Student: The target is a GIY-YIG nuclease family protein: MRRHRYFVYILSNKYDTTLYIGFTNDLRRRLTEHREKLSEFSSKYRLTKLVYFEEHQYVLNARQRERTLKHWNREWKDKLVSDVNPDWRDLSDQIPLD

The starting antibody Fv, numbered sequentially along each chain, is: VH: QVQLQESGPGLVKPSETLSLTCTVSGFPITNAQMHWVRQAPGKGLEWLGVINPKGKPTYNTPFTSRLTISVDTSKNQFSLKLSSVTAADTAVYYCARQGALASDHWGQGTLVTVSS VL: EIVLTQSPDFQSVTPKEKVTITCRASQSVGPLLHWYQQKPDQSPKLLIKHATQLQSGIPSRFSGSGSGTDFTLTINSLEAEDAATYYCQQTDKLPYTFGQGTKLEIK

A model of the two together, with the target as the first chain:
């Protein structure tokens, strides 16, 4: 059986003032879609910097995790991101290869 | 794969300094907060302290005067020194990596006995 | 310092039964409460992080619930290999702290 891969991820804008939490089975394609869909907005409002991601084997676990993270206070989301990504850098180059 | 291994003398005399090293492989220690935790025989887990990727430690309150945690990034190691030990410091000592705010990898532990 | 108090200290249980272990924090830690399993002569092993998130590789019979001050670890159908000591830990505020532990025995 092939192993299924699901991702729960967090995007930020340039200034890290707004966060978006999402779920996908193809993180690279989803990031491209976010970047293309918002290309007409000014860069300060674009939610295109990947600041966090986590992998799940089962779709229902990933969906529940996404819902849980959306309900977290901003301070806990900040702690989570800062713990795995202290500099709040774009993690696009760290996405696992297939 | 992430691996952590504690090393150091298993026997330390009272009043001397306990010194341990955790050797890390599978990730750079500059990418995570690193912990020391101990467990006296038959007792629970006791958090000793953490060191962040920039080398700044934070210690549990009872240990602030005796405990030093430091890193050697060139060797991918971090270490523990506990001064003025007594029999109460006899324990298994664990190092652990923090991932996503939880200790997701642990060393196998090393027993340190404080005895004359 | 945030004190974590587990209940019970000890529990003797029959295989296939449901087991519930609680952890109460002296002040709110939000969701930043984690559960570890420790078998005799082994290192602790992360089971549940962030109160409810099952760690990769952990059997689905384990689950966690709670937020703030009251947390629960549940084993839905106990297996013999689940005999161990279980610890909660908070990482919301320094110094980080563990609960005192809950020992589960079979029978």
């Amino acid at each position: 059986m092939r192993r299924h891969r699901y991702f729960v991820y967090i995007l930020s804008n340039k200034y890290d003032t707004t966060l978006y939490i999402g779920f996908t089975n193809d993180l690279r394609r989803r990031l491209t879609e976010h970047r293309e869909k918002l290309s007409e907005f000014s860069s300060k409002y674009r939610l295109t910097k990947l600041v966090y991601f986590e992998e799940h084997q089962y779709v229902l676990n990933a969906r529940q995790r996404e819902r849980t993270l959306k309900h977290w206070n901003r301070e806990w989301k900040d702690k989570l991101v800062s713990d795995v990504n202290p500099d709040w850098r774009d993690l696009s180059d760290q996405i696992p290869l297939d | 794969q992430v691996q952590l291994q504690e090393s150091g003398p298993g026997l330390v005399k009272p009043s001397e300094t306990l010194s341990l090293t955790c050797t890390v492989s599978g990730f750079p220690i500059t990418n995570a907060q690193m912990h020391w935790v101990r467990q006296a025989p038959g007792k629970g887990l006791e958090w000793l302290g953490v060191i962040n990727p920039k080398g700044k430690p934070t210690y549990n309150t009872p240990f602030t005067s005796r405990l030093t945690i430091s890193v050697d990034t060139s060797k991918n190691q971090f270490s523990l020194k506990l001064s003025s030990v007594t029999a109460a410091d006899t324990a298994v000592y664990y190092c652990a990596r923090q991932g996503a705010l939880a200790s997701d990898h642990w060393g196998q532990g090393t027993l340190v006995t404080v005895s004359s | 310092e945030i004190v974590l108090t587990q209940s019970p200290d000890f529990q003797s249980v029959t295989p296939k039964e449901k087991v519930t272990i609680t952890c109460r924090a002296s002040q709110s830690v939000g969701p930043l409460l984690h559960w570890y399993q420790q078998k005799p002569d082994q290192s602790p092993k992360l089971l549940i992080k962030h109160a409810t998130q099952l760690q990769s590789g952990i059997p689905s019979r384990f689950s966690g619930s709670g937020s703030g001050t009251d947390f629960t670890l549940t084993i839905n159908s106990l297996e013999a290999e689940d005999a161990a000591t279980y610890y909660c830990q908070q990482t919301d505020k320094l110094p980080y702290t563990f609960g005192q532990g809950t020992k589960l025995e079979i029978k």

Tutor: All structures and binding effects here are predictions from modelled interfaces, not measurements.

Student: With H: and L: marking the heavy and light chains, and target residues unprefixed, the first trial is H:A100->M. This CDR-H3 alanine hydrogen-bonds to D83 through its backbone. Would methionine hold the target more firmly?

Tutor: No, far less firmly, by prediction. No reliable pose emerges, so crowding by the longer side chain is only an inference.

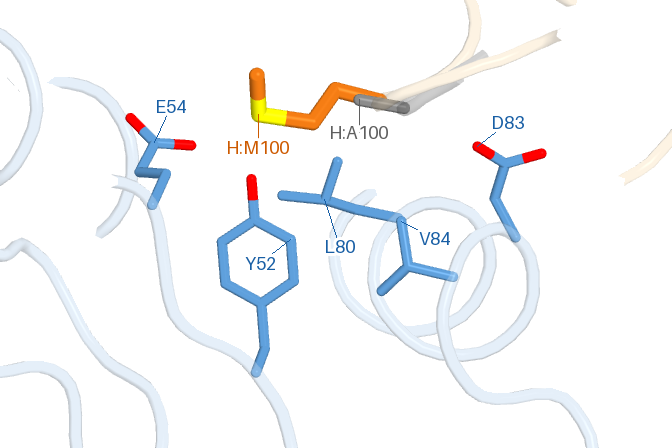
H:A100->M near Y52, E54, L80, D83 and V84, with the old side chain gray, the new orange and target residues blue. Dashes in these pictures mark polar contacts in a single prediction; a bond that most other predictions lack is treated as absent in the text.

Student: L:P31, in CDR-L1, rests against W72 and W76. Is L:P31->N an improvement or a regression?

Tutor: A large predicted regression, with no dependable placement. A polar amide probably replaces proline poorly against two tryptophans, and may loosen the loop.

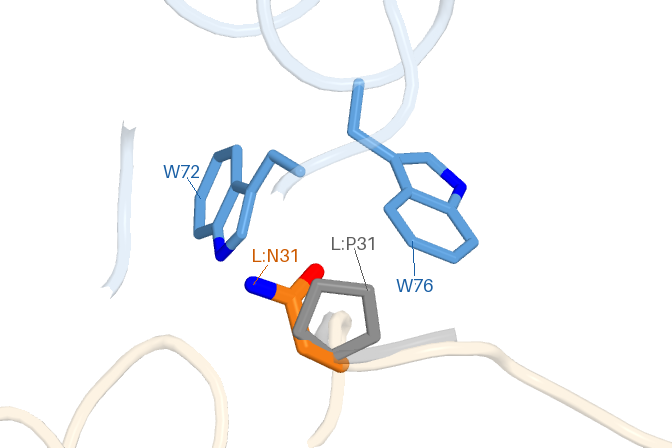
L:P31->N laid onto the earlier pose, with W72 and W76.

Student: L:Q53, in CDR-L2, hydrogen-bonds to E54 and R65 and lies against R65. What is the net effect of L:Q53->L?

Tutor: A predicted gain in binding, making this the incumbent, the design that later swaps build on. Leucine loses the hydrogen bonds but stays against R65, while L:L32 gains contact with W76. Arginine's hydrocarbon stem may suit a nonpolar neighbour.

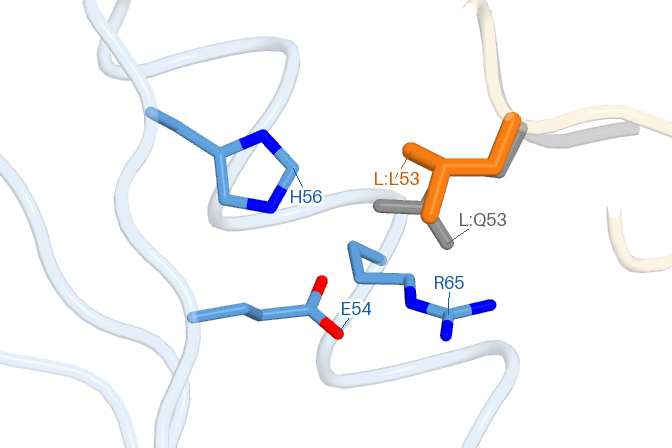
L:Q53->L with E54, H56 and R65.

Student: H:A100->F again replaces the alanine whose backbone bonds to D83. Stronger binder, weaker binder or no change?

Tutor: Much weaker in the prediction, and without a trustworthy pose. Since methionine fares similarly, this position seems short of room.

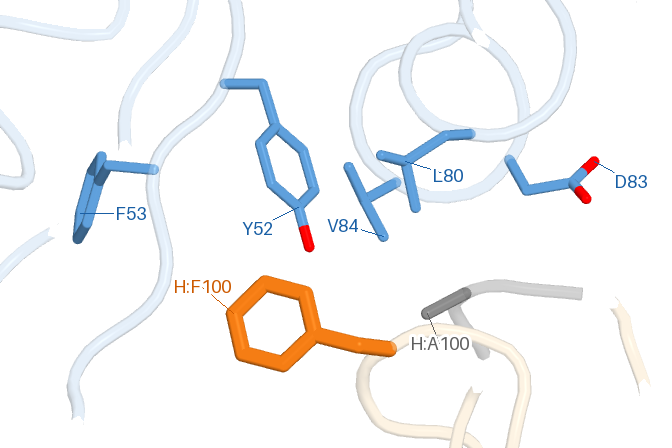
H:A100->F with Y52, F53, L80, D83 and V84.

Student: Does H:N31->H + L:L53->I raise affinity? The CDR-H1 asparagine grazes D83, and the leucine leans on R65.

Tutor: No, predicted affinity falls. Both new residues keep the old contacts, which leaves the loss unexplained, and neither swap can be singled out.

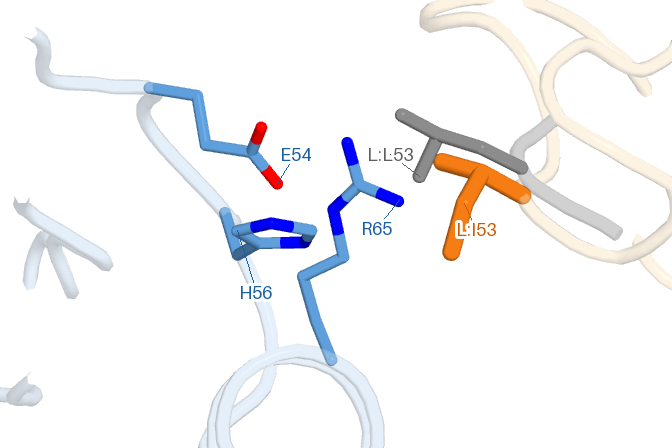
L:L53->I with E54, H56 and R65.

Student: Would H:N31->R + H:L101->V grip more firmly? H:N31 only brushes D83, whereas H:L101 in CDR-H3 nestles against K79, L80 and D83 and bonds to D83 through its backbone.

Tutor: No, the modelled grip is far weaker and the pose uncertain. Valine may be too short to cover that helical patch, though the arginine could also contribute.

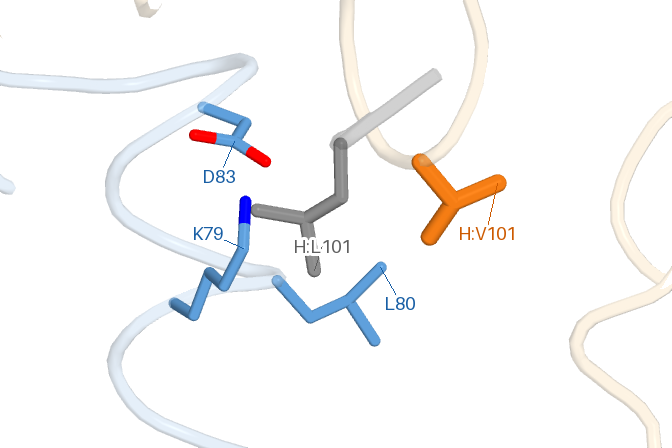
H:L101->V with K79, L80 and D83.

Student: Next is H:N31->I + H:G99->Y + H:L101->Y + L:D92->P. H:N31 and H:G99 skim D83, and H:L101 covers K79, L80 and D83. L:D92, in CDR-L3, sits near the like-charged E75 and holds K79 by a salt bridge and a backbone hydrogen bond. Improvement or regression?

Tutor: A severe computed regression, with no convincing pose. Proline cannot form the salt bridge, and the tyrosines may crowd the helix, but the causes cannot be separated.

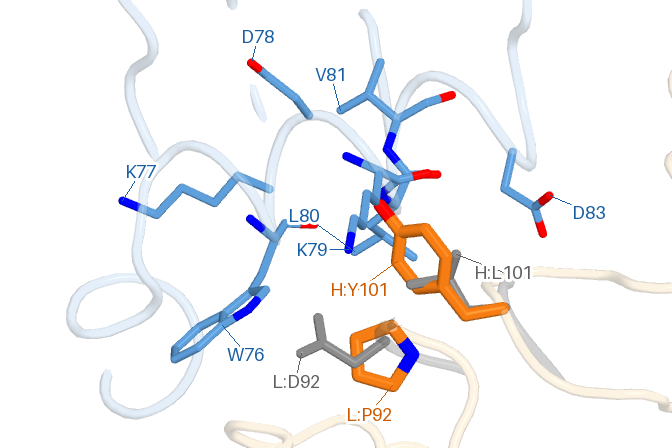
H:L101->Y + L:D92->P laid onto the earlier pose, with W76, K77, D78, K79, L80, V81 and D83.

Student: What does H:L101->Y + L:H50->W do overall? The leucine meets K79, L80 and D83, while the CDR-L2 histidine hydrogen-bonds to R65 and touches W72.

Tutor: It brings a large loss in predicted binding. The new contacts cannot be placed reliably, but two enlarged side chains may overfill the interface.

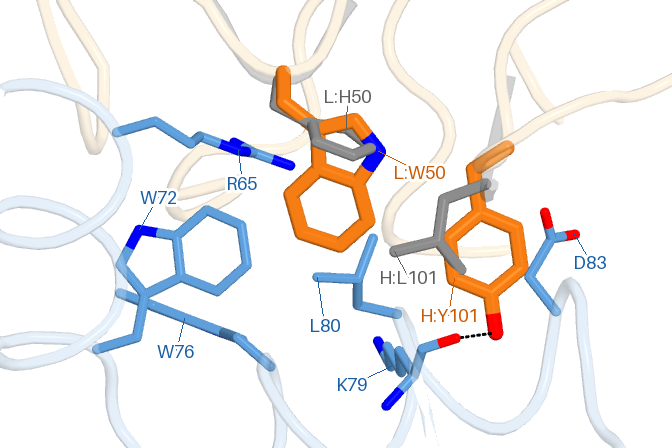
H:L101->Y + L:H50->W with R65, W72, W76, K79, L80 and D83.

Student: L:L32, in CDR-L1, contacts W72 and W76, and L:L53 contacts R65. Is L:L32->F + L:L53->N stronger, weaker or unchanged?

Tutor: Stronger, as modelled, and both swaps enter the incumbent. Phenylalanine keeps both tryptophans and reaches K79, while asparagine stays against R65. Elsewhere, H:L101 loses L80, and L:D92 is no longer close to E75. An aromatic ring plausibly fills the tryptophan patch better, although its contribution is not isolated.

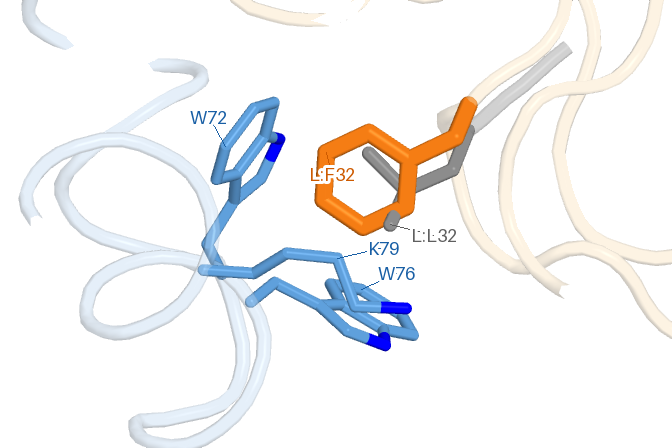
L:L32->F with W72, W76 and K79.

Student: Consider H:L101->D + L:P31->E + L:L54->F + L:D92->L. In that order, the old residues engage K79 and D83, rest on W72 and W76, graze N61, and pair with K79. Does affinity rise?

Tutor: No, expected affinity drops sharply. The pose shifts, H:D101 has no lasting contact, and H:Q98 and H:A100 release D83. L:E31 hydrogen-bonds to W72 but loses W76, L:F54 meets Y58, and L:L92 touches K79 without a salt bridge. Gains elsewhere, including a salt bridge from H:K54 to D87, do not compensate. Repulsion between the new aspartate and D83 is one plausible cause.

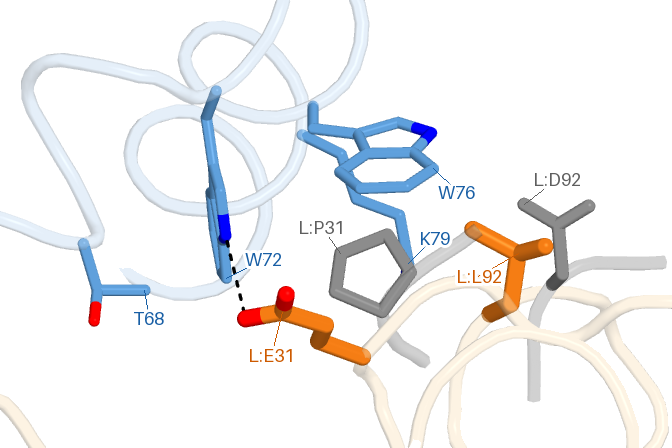
L:P31->E + L:D92->L with T68, W72, W76 and K79.

Student: Would H:Q98->M + H:G99->H + L:H50->F + L:L54->V hold more firmly? H:Q98 hydrogen-bonds to D83, which H:G99 skims. L:H50 bonds to R65 and lies against it and W72, and L:L54 grazes N61.

Tutor: No, the predicted hold is much weaker. H:M98 disengages, H:H99 reaches V84, L:F50 touches R65, W72 and L80, and L:V54 still grazes N61. The added packing apparently cannot replace the side-chain hydrogen bonds to D83 and R65.

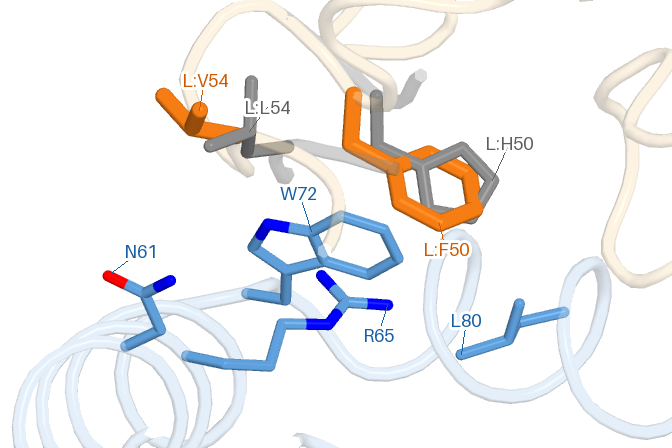
L:H50->F + L:L54->V with N61, R65, W72 and L80.

Student: Is H:Q33->H + H:Q98->L + H:L101->F + L:L54->P an improvement or a regression? H:Q33 now only brushes D83, H:Q98 bonds to it, H:L101 engages K79 and D83, and L:L54 skims N61.

Tutor: Neither; it is predicted to be on par, so the incumbent stays. In a shifted pose, H:H33 meets D83 and P86, and H:F101 lies against Y52, F53 and V84, while H:L98 and L:P54 make no stable contact. H:A100 loses its bond to D83 and L:D92 its bonds to K79, but the L:T91 backbone picks up K79 and H:P53 reaches P86. The new contacts may offset the lost ones.

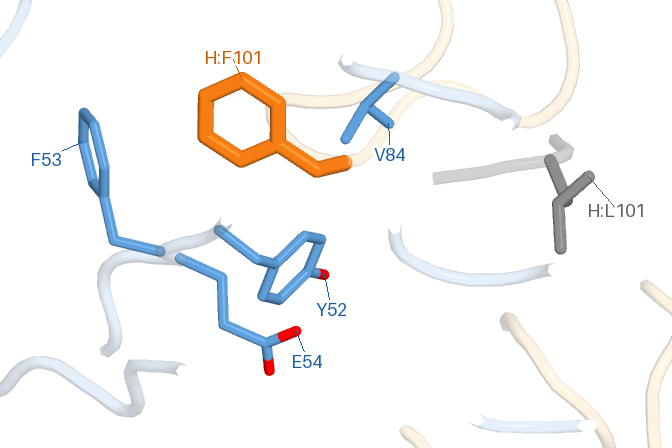
H:L101->F with Y52, F53, E54 and V84, the old binder laid onto the new pose.

Student: L:P31 and L:F32 both press on W72 and W76, and the latter on K79 too. What is the net effect of L:P31->N + L:F32->G?

Tutor: A large computed loss in binding, with no credible pose. Removing both rings probably uncovers the tryptophans, consistent with the earlier result for L:P31->N alone.

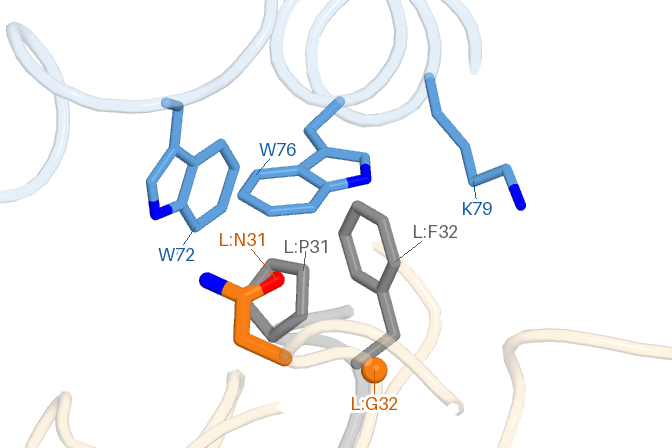
L:P31->N + L:F32->G laid onto the earlier pose, with W72, W76 and K79.

Student: Where does H:P53->R + H:G99->W + H:S103->F + L:N53->L belong: stronger, weaker or unchanged? H:P53 in CDR-H2 and H:S103 in CDR-H3 lack consistent contacts, H:G99 grazes D83, and L:N53 rests on R65.

Tutor: Predicted stronger, and it becomes the incumbent. H:R53 hydrogen-bonds to the D83 backbone and lies against P86, H:W99 covers V84, and L:L53 keeps R65, while H:F103 finds no regular partner. The gain may come from widening the interface while preserving its polar bonds, but no single swap can claim it.

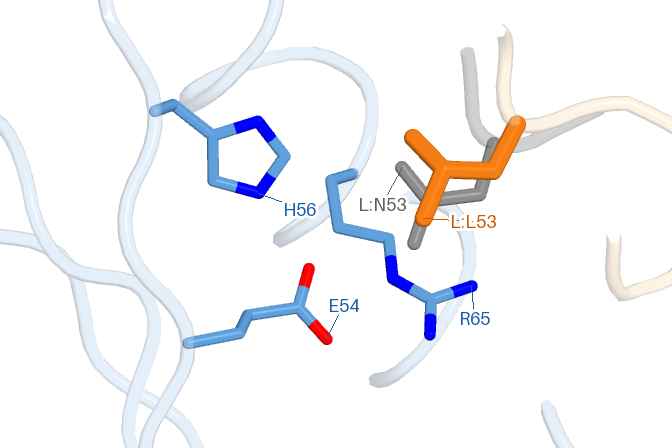
L:N53->L with E54, H56 and R65.

Student: Does H:Q98->R + H:L101->F + L:G30->R + L:P31->Q improve affinity? H:Q98 bonds to D83, H:L101 engages K79 and D83, L:G30 brushes W76, and L:P31 sits on both tryptophans.

Tutor: No, modelled affinity falls steeply. H:R98 forms a salt bridge with D83, and H:F101 keeps leucine's contacts. L:R30 pairs with E75 and touches W76, but lies near the positive K79. L:Q31 bonds to W72 and loses W76. K79 gains a bond to the L:T91 backbone but loses its salt bridge with L:D92. Repulsion near K79 and the missing proline may outweigh the new charge pairs.

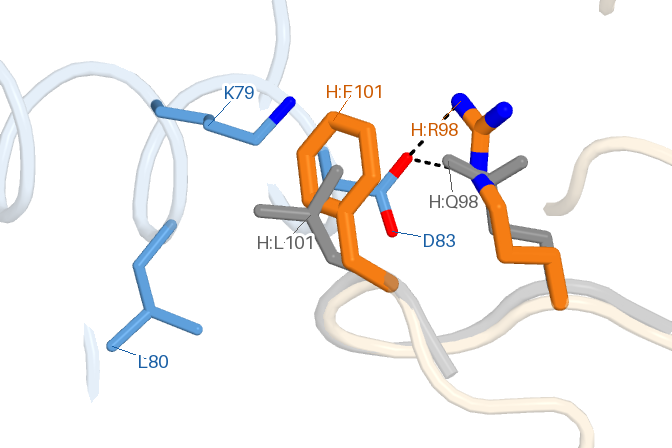
H:L101->F + H:Q98->R with K79, L80 and D83.

Student: Which design ranks best overall?

Tutor: The incumbent carrying H:P53->R + H:G99->W + H:S103->F + L:L32->F + L:Q53->L, with a confidently modelled interface and far better predicted binding than the start: VH: QVQLQESGPGLVKPSETLSLTCTVSGFPITNAQMHWVRQAPGKGLEWLGVINRKGKPTYNTPFTSRLTISVDTSKNQFSLKLSSVTAADTAVYYCARQWALAFDHWGQGTLVTVSS VL: EIVLTQSPDFQSVTPKEKVTITCRASQSVGPFLHWYQQKPDQSPKLLIKHATLLQSGIPSRFSGSGSGTDFTLTINSLEAEDAATYYCQQTDKLPYTFGQGTKLEIK

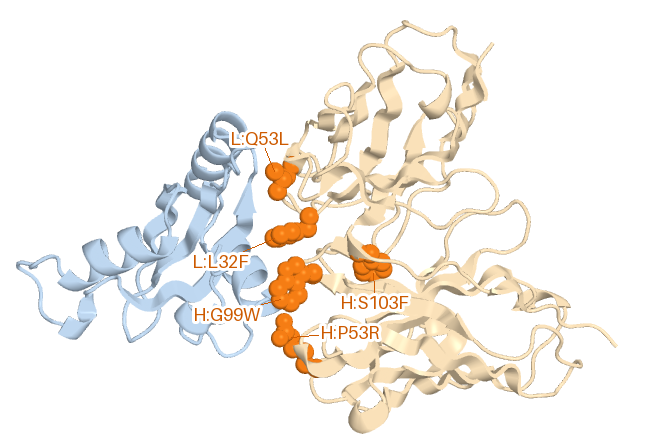
The final complex, target pale blue and binder pale orange, with side chains that differ from the start as orange spheres.

Student: What does this target want from a binder?

Tutor: The predictions favor hydrogen bonds to D83 from H:Q98 and the backbones of a small H:A100 and a nonpolar H:L101. They favor rings at L:P31 and L:F32 against W72 and W76, an acidic L:D92 beside K79, and a hydrogen-bonding L:H50 with a nonpolar L:L53 at R65. A long, polar H:R53 and an aromatic H:W99 extend contact to P86 and V84, though their support comes only from a combined trial.

The clearest things to avoid are bulk at H:A100 and asparagine at L:P31, each shown by single swaps. Combinations replacing H:Q98, H:L101, L:H50 or L:D92 also rank far lower, apart from one that draws level in a shifted pose.